# A nanobody against the ribosomal silencing factor RsfS

A helical tyrosine of RsfS, the ribosomal silencing factor from an unclassified Candidatus Melainabacteria, lies where this nanobody's framework meets CDR2. All structures and binding outcomes here are computed, not measured.

Target sequence: MGLNDLDFAFIAANAANEKKGENILLLDVSKLTVISDYFLIVTAKSIPQIEAISKHIEETLLKLNYKMISKEGFVGSNWIVLDFGNLIVHIMSEKERNYYKLERFWSNGIIIDKKKWEKAS

Starting nanobody: EVQLQASGGGLVQPGGSLRLSCAASGITISAYAMSWYRQAPGKQREVVATIFLNGDTYYQDSVEGRFTISRDMAKNTVYLQMNSLKPEDTAVYFCNAKDIILLKANYWGQGTQVTVSS

Predicted starting complex, target first:
Amino acid sequence: MGLNDLDFAFIAANAANEKKGENILLLDVSKLTVISDYFLIVTAKSIPQIEAISKHIEETLLKLNYKMISKEGFVGSNWIVLDFGNLIVHIMSEKERNYYKLERFWSNGIIIDKKKWEKAS
Amino acid sequence: EVQLQASGGGLVQPGGSLRLSCAASGITISAYAMSWYRQAPGKQREVVATIFLNGDTYYQDSVEGRFTISRDMAKNTVYLQMNSLKPEDTAVYFCNAKDIILLKANYWGQGTQVTVSS
């Protein structure tokens, strides 16, 4: 086995990056809430890209036996949430991202720097 | 059962003021993004103001400076103070509670009519 929830969070962030997700933010909120340990927030430029990022993250993590508990957001939605338990992924249009600014609610969380999660190649 | 009871609408002259109330039951409003939306006849429902979990607020450009969203945690109630009302503010106003953490809930209240006419 060997992979922990942080490893899966890194894999999800890279999967979003592979599908050209923008403003990718990974937060450690494990000391702030019992809801989850990690929040990944991703901006997409279009509804098809929201769907592509969502599918890619889901499929990548499923191959590693990291099961998704639920998926919220309609087909054609500007906002999809993937709940993996200890990792919550938000994939949002730029408009929704700028409106809700979810990172402000977790201002006491720890931002995991892109240099730490991004693959070195 | 979750209920969002909106009230405080009415007929008012241009330049007048109204205060809308949204009393919530079945949820704790601090756990939700609480919004006021409005819908004029023949138009799409649009967000007017939101108060977020941490108390930060957002306003649509057309109402900023005139409208103030607030909440009273003890009464589990959200308010919209509407000042300097204009005919274009005429609409049915709806209270909304949205789970923005997991997106599992999106509750709507019944509307309250606001009419701005001389």

Numbering is sequential along each chain and follows no antibody scheme. That tyrosine, target Tyr99, initially touches binder Val47, Thr50, Phe52 and Tyr58. CDR3 spans neighbouring helical residues and the target strands bearing Trp79, Val81 and Ile88. Each variant is made from the incumbent, the best design so far.

## CDR2 and CDR3 across helix and strands

Y58N/L102F changes a CDR2 tyrosine resting on target Tyr99 and a CDR3 leucine against target Ile88. Computed binding goes up, and both substitutions carry forward. Asn58 hydrogen-bonds with Tyr99, while Phe102 reaches target Ile35 and Asp83 as well as Ile88. Either the polar bonding or the broader aromatic coverage could be responsible.

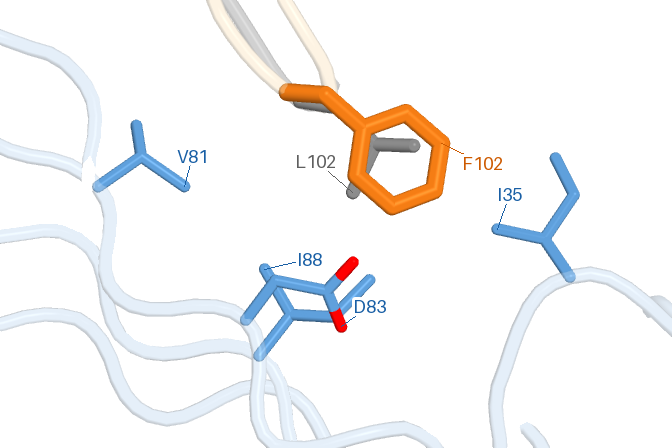
L102F, with the old side chain gray, the new one orange, and target Ile35, Val81, Asp83 and Ile88 blue. Only one of the repeated predictions is pictured each time, with dashes for its possible hydrogen bonds; the text counts only contacts that most of the models share.

In CDR3, K98H/I100W replaces a lysine grazing target Trp79 and Tyr100 and an isoleucine nestled among target Trp79, Tyr100, Leu102 and Phe105. The pair is expected to reduce affinity greatly. His98 only brushes Tyr100, Trp100 keeps just Leu102 and Phe105, and binder Lys104 loses its bonds to target Ser70 and Glu72. The indole may be too bulky, displacing the loop.

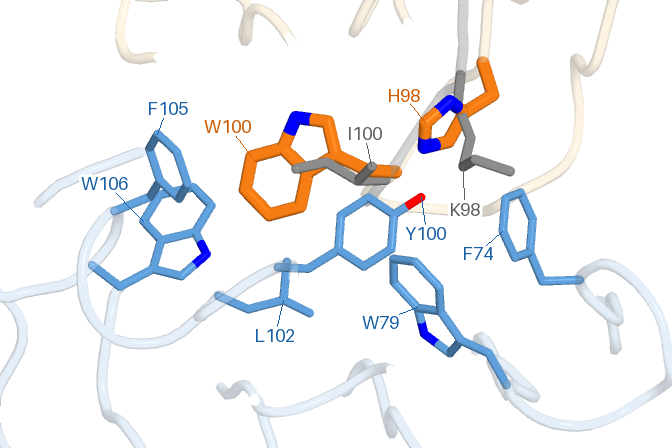
I100W and K98H among target Trp79, Tyr100, Leu102 and Phe105.

D56E/L103F lengthens a CDR2 aspartate that skims target Arg104 and enlarges a CDR3 leucine lying on target Trp79 and Val81. Computed binding goes down sharply. Yet Glu56 forms a salt bridge with Arg104, and Phe103 adds contact with target Glu72. Binder Lys104 switches its salt bridge from Glu72 to target Asp83, so the ring may be crowding it aside.

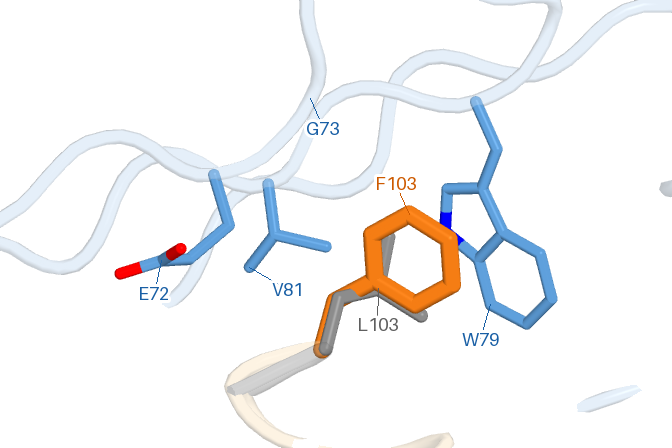
L103F beside target Glu72, Trp79 and Val81.

N58E/K98W alters the CDR2 asparagine bonded to target Tyr99 and the CDR3 lysine near target Trp79 and Tyr100. Predicted affinity falls. Trp98 settles against both rings, but Glu58 touches Tyr99 without hydrogen bonding, binder Ile101 leaves target Ile35, and binder Lys104 loses its salt bridge. The added packing apparently cannot offset these losses.

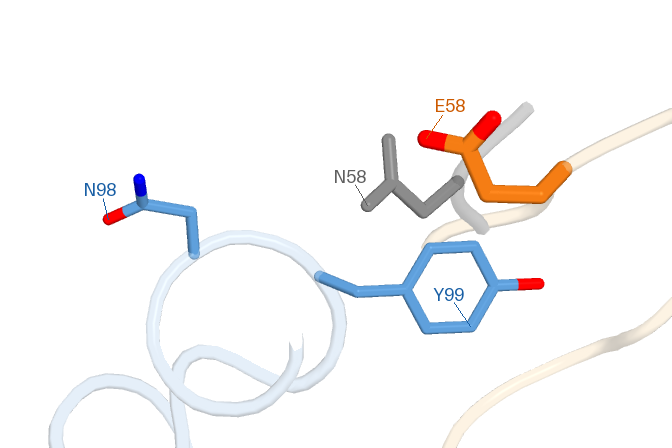
N58E with target Asn98 and Tyr99.

## CDR3 along the strands

F102N/K104R replaces the phenylalanine covering target Ile35, Asp83 and Ile88, and the lysine that hydrogen-bonds to target Ser70 and pairs with Glu72. A large drop in computed binding follows. Asn102 makes only glancing contact, while the new arginine loses Ser70 and bridges to Asp83 instead. Lost hydrophobic cover and the redirected charge may both contribute.

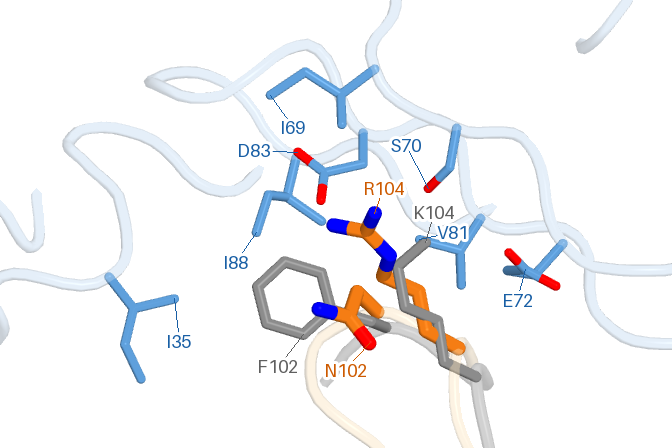
K104R and F102N with target Ile35, Ser70, Glu72, Asp83 and Ile88.

K98V/I101Q changes the lysine skimming target Trp79 and Tyr100, plus an isoleucine that contacts target Ile35 and Phe39 and bonds through its backbone to His90. This variant is expected to reduce affinity substantially. Val98 has no lasting contact; Gln101 keeps the backbone bond but trades Ile35 and Phe39 for target Trp106. Binder Lys104 again shifts to Asp83. An amide probably suits this hydrophobic patch poorly.

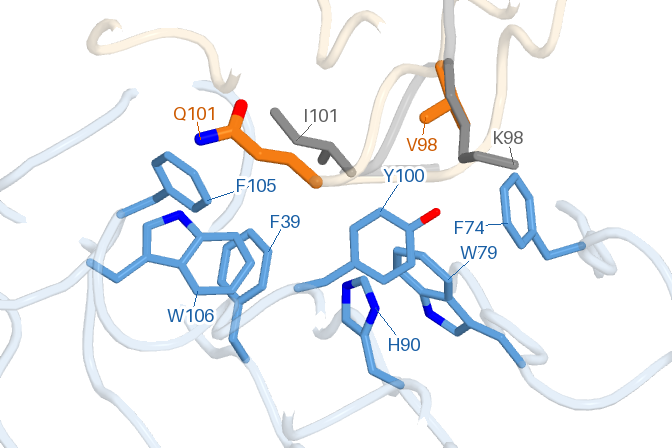
I101Q and K98V with target Phe39, Trp79, His90, Tyr100 and Trp106.

## The helical tyrosines and their surroundings

N58Y/D99E restores tyrosine in place of the asparagine bonded to target Tyr99 and lengthens a CDR3 aspartate with no stable contact. Computed binding is essentially unchanged, and the incumbent stays. Tyr58 lacks the hydrogen bonding, but binder Phe52 and Lys98 gain packing, perhaps in compensation. This hints that L102F drove the earlier gain, although D99E clouds the comparison.

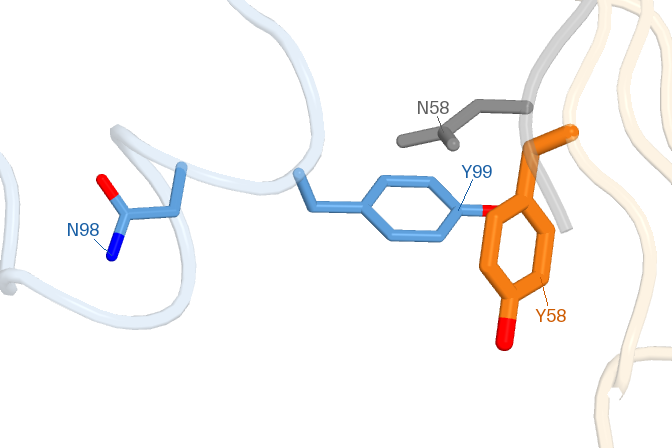
N58Y beside target Asn98 and Tyr99.

K98F/K104T removes the CDR3 lysines, one grazing target Trp79 and Tyr100, the other bonded to target Ser70 and Glu72. Computed binding goes down. Phe98 lies against both aromatics, while Thr104 merely touches Glu72. A short, neutral side chain cannot form the salt bridge, which may outweigh the new packing.

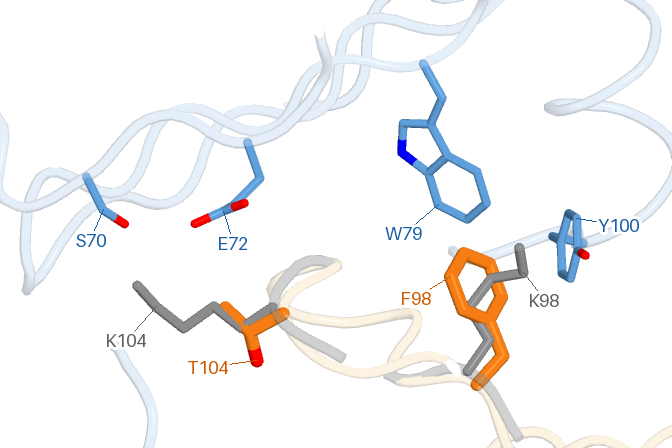
K104T and K98F with target Ser70, Glu72, Trp79 and Tyr100.

T50L/F102Y replaces a CDR2 threonine hydrogen-bonded to target Tyr99 and adds a hydroxyl to the CDR3 ring on target Ile35, Asp83 and Ile88. Together they are expected to reduce affinity. Tyr102 keeps the same partners; Leu50 touches target Tyr99 and Tyr100 without hydrogen bonding, and binder Asn58 loses its backbone bond. Leucine's bulk may obstruct Tyr99, though the hydroxyl could also carry a cost.

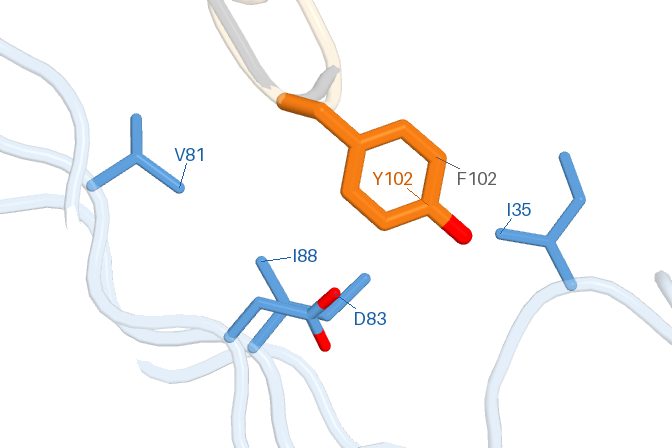
F102Y against target Ile35, Val81, Asp83 and Ile88.

F52V/K98S shrinks the CDR2 ring contacting target Tyr100 and Phe105, along with the lysine near target Trp79 and Tyr100. Predicted affinity declines. Neither new residue holds a contact, suggesting that both are too short to reach the aromatic cluster.

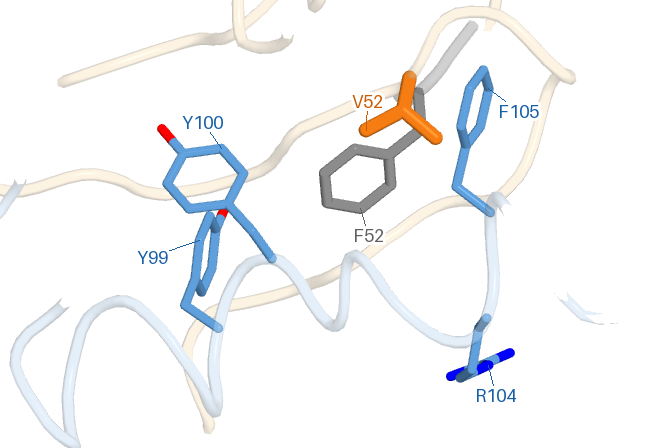
F52V with target Tyr99, Tyr100, Arg104 and Phe105.

F52K/T57F exchanges that same ring on Tyr100 and Phe105, and a CDR2 threonine brushing target Arg104. Computed binding goes down. Lys52 hydrogen-bonds to the backbone of target Tyr100, Phe57 finds no stable partner, and binder Lys104 loses its salt bridge. The new polar bond seems a poor replacement for aromatic packing.

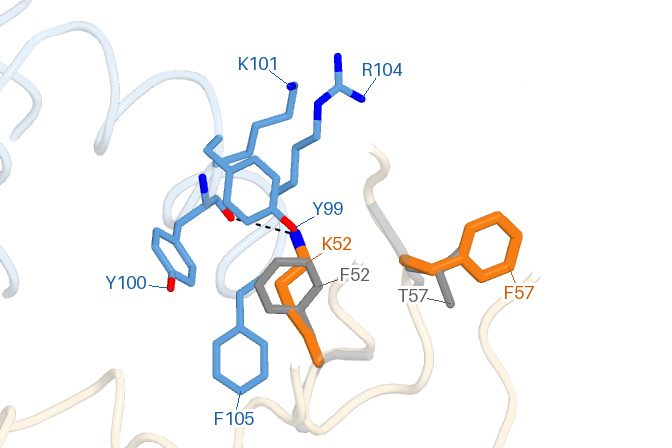
F52K and T57F near target Tyr100, Arg104 and Phe105.

A31S/T50G changes a CDR1 alanine without stable contact and strips the side chain from the threonine that touches and bonds to target Tyr99. The variant is expected to enhance affinity and becomes the incumbent. Gly50 keeps its backbone bond to Tyr99, and although Asn58 loses its own, binder Ser35 and the Ala49 backbone now bond to that tyrosine. Binder Ala33 meets target Tyr100. Glycine plausibly lets the helix sit closer; Ser31 remains out of contact, but an indirect contribution cannot be excluded.

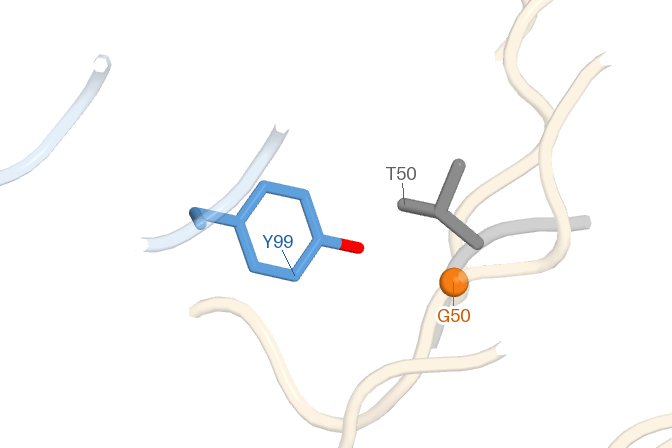
T50G beside target Tyr99.

F52R/N58Y replaces the phenylalanine now touching target Tyr99, Tyr100 and Phe105, and the asparagine bonded to the backbone of target Asn98 and Tyr99. Computed binding goes down steeply. The variant cannot be placed reliably, so contacts offer no explanation. Since Tyr58 was tolerated earlier, a charged arginine amid aromatics is the likelier cause.

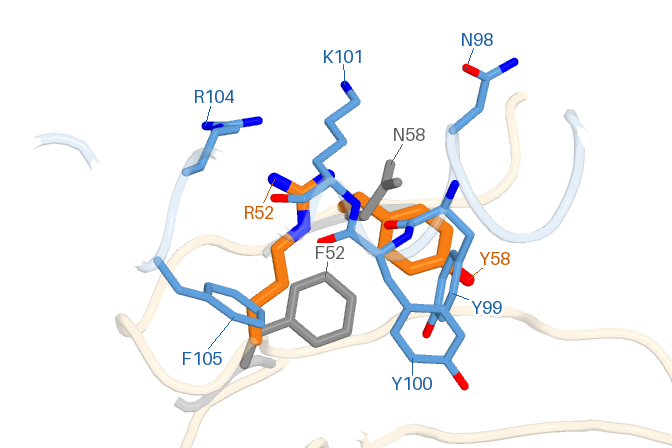
F52R and N58Y laid onto the earlier design's pose, with target Asn98, Tyr99, Tyr100 and Phe105.

## Around target Phe105 and Trp79

L53M/D99E alters a CDR2 leucine resting on target Phe105 and the CDR3 aspartate that lacks a stable partner. Computed binding goes up, and both substitutions join the incumbent. Met53 still touches Phe105 and Glu99 remains unengaged, so the contacts leave the gain unexplained. Flexible methionine may simply fit the ring better.

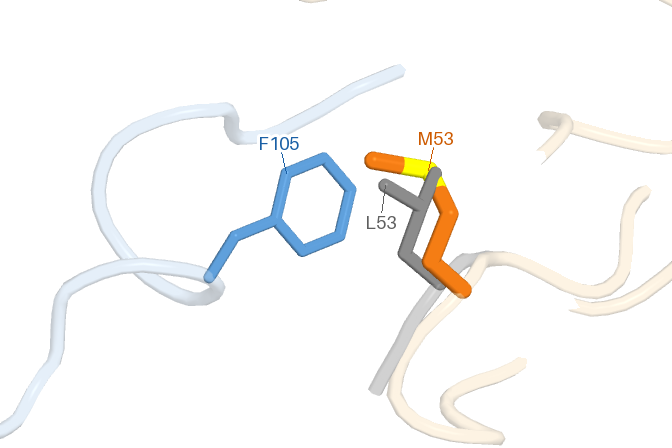
L53M against target Phe105.

M53R/L103F swaps that methionine on Phe105 and the CDR3 leucine on target Trp79 and Val81. The combination is expected to reduce affinity severely. No dependable binding geometry emerges. Phe103 has now appeared in two large losses, suggesting limited room, though charge beside Phe105 could also hurt.

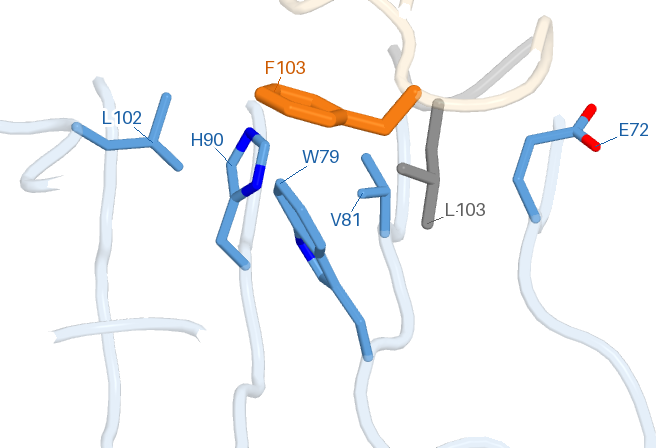
L103F laid onto the earlier design's pose, near target Glu72, Trp79 and Val81.

F52I/K98P replaces the ring spanning target Tyr99, Tyr100 and Phe105, and the lysine now hydrogen-bonded to Tyr100. Computed binding falls far below the incumbent's. Ile52 touches target Tyr100 and Lys101 but loses Tyr99 and Phe105, while Pro98 meets Tyr100 without bonding. Reduced aromatic coverage and proline's constraint on CDR3 are both plausible causes.

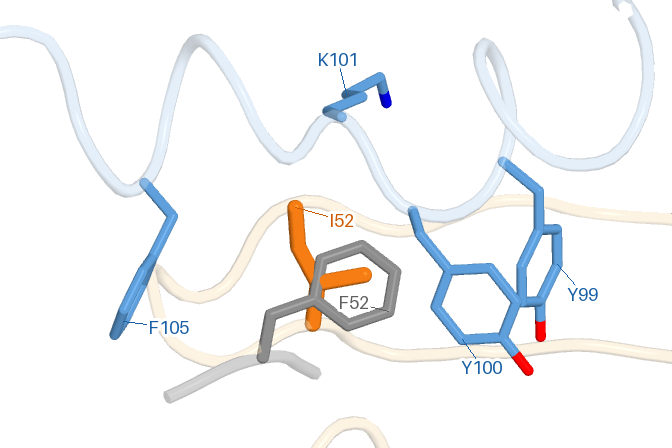
F52I with target Tyr99, Tyr100, Lys101 and Phe105.

## The whole interface

The best design carries A31S/T50G/L53M/Y58N/D99E/L102F. Its interface is confidently modelled, and its predicted binding is far stronger than the starting nanobody's.

Final sequence: EVQLQASGGGLVQPGGSLRLSCAASGITISSYAMSWYRQAPGKQREVVAGIFMNGDTNYQDSVEGRFTISRDMAKNTVYLQMNSLKPEDTAVYFCNAKEIIFLKANYWGQGTQVTVSS

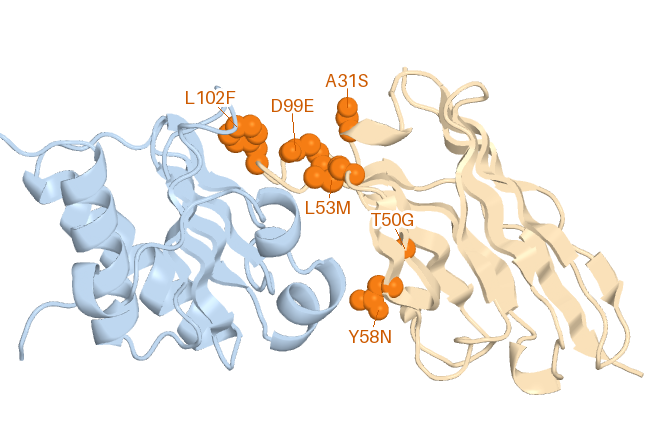
The final complex, with target pale blue, binder pale orange and side chains that differ from the start as orange spheres.

At the target helix, the predictions favor room and hydrogen-bond partners for Tyr99, supplied by binder Gly50, Ser35 and the Ala49 backbone. Asn58 bonds there too, though tyrosine appears tolerable. They also favor an aromatic Phe52 across the target's rings and a flexible, nonpolar Met53 on Phe105.

In CDR3, they favor aliphatic Ile100, Ile101 and Leu103, aromatic Phe102 over target Ile35 and Ile88, and Lys104 paired with target Ser70 and Glu72. Every variant replacing Lys98 lowers computed binding, though always alongside another substitution.

Because substitutions come in pairs, individual preferences remain inferences. The predictions argue against small or charged residues at binder position 52, extra bulk at 50, 100 or 103, amides at 101 or 102, and changes that draw Lys104 away from target Glu72.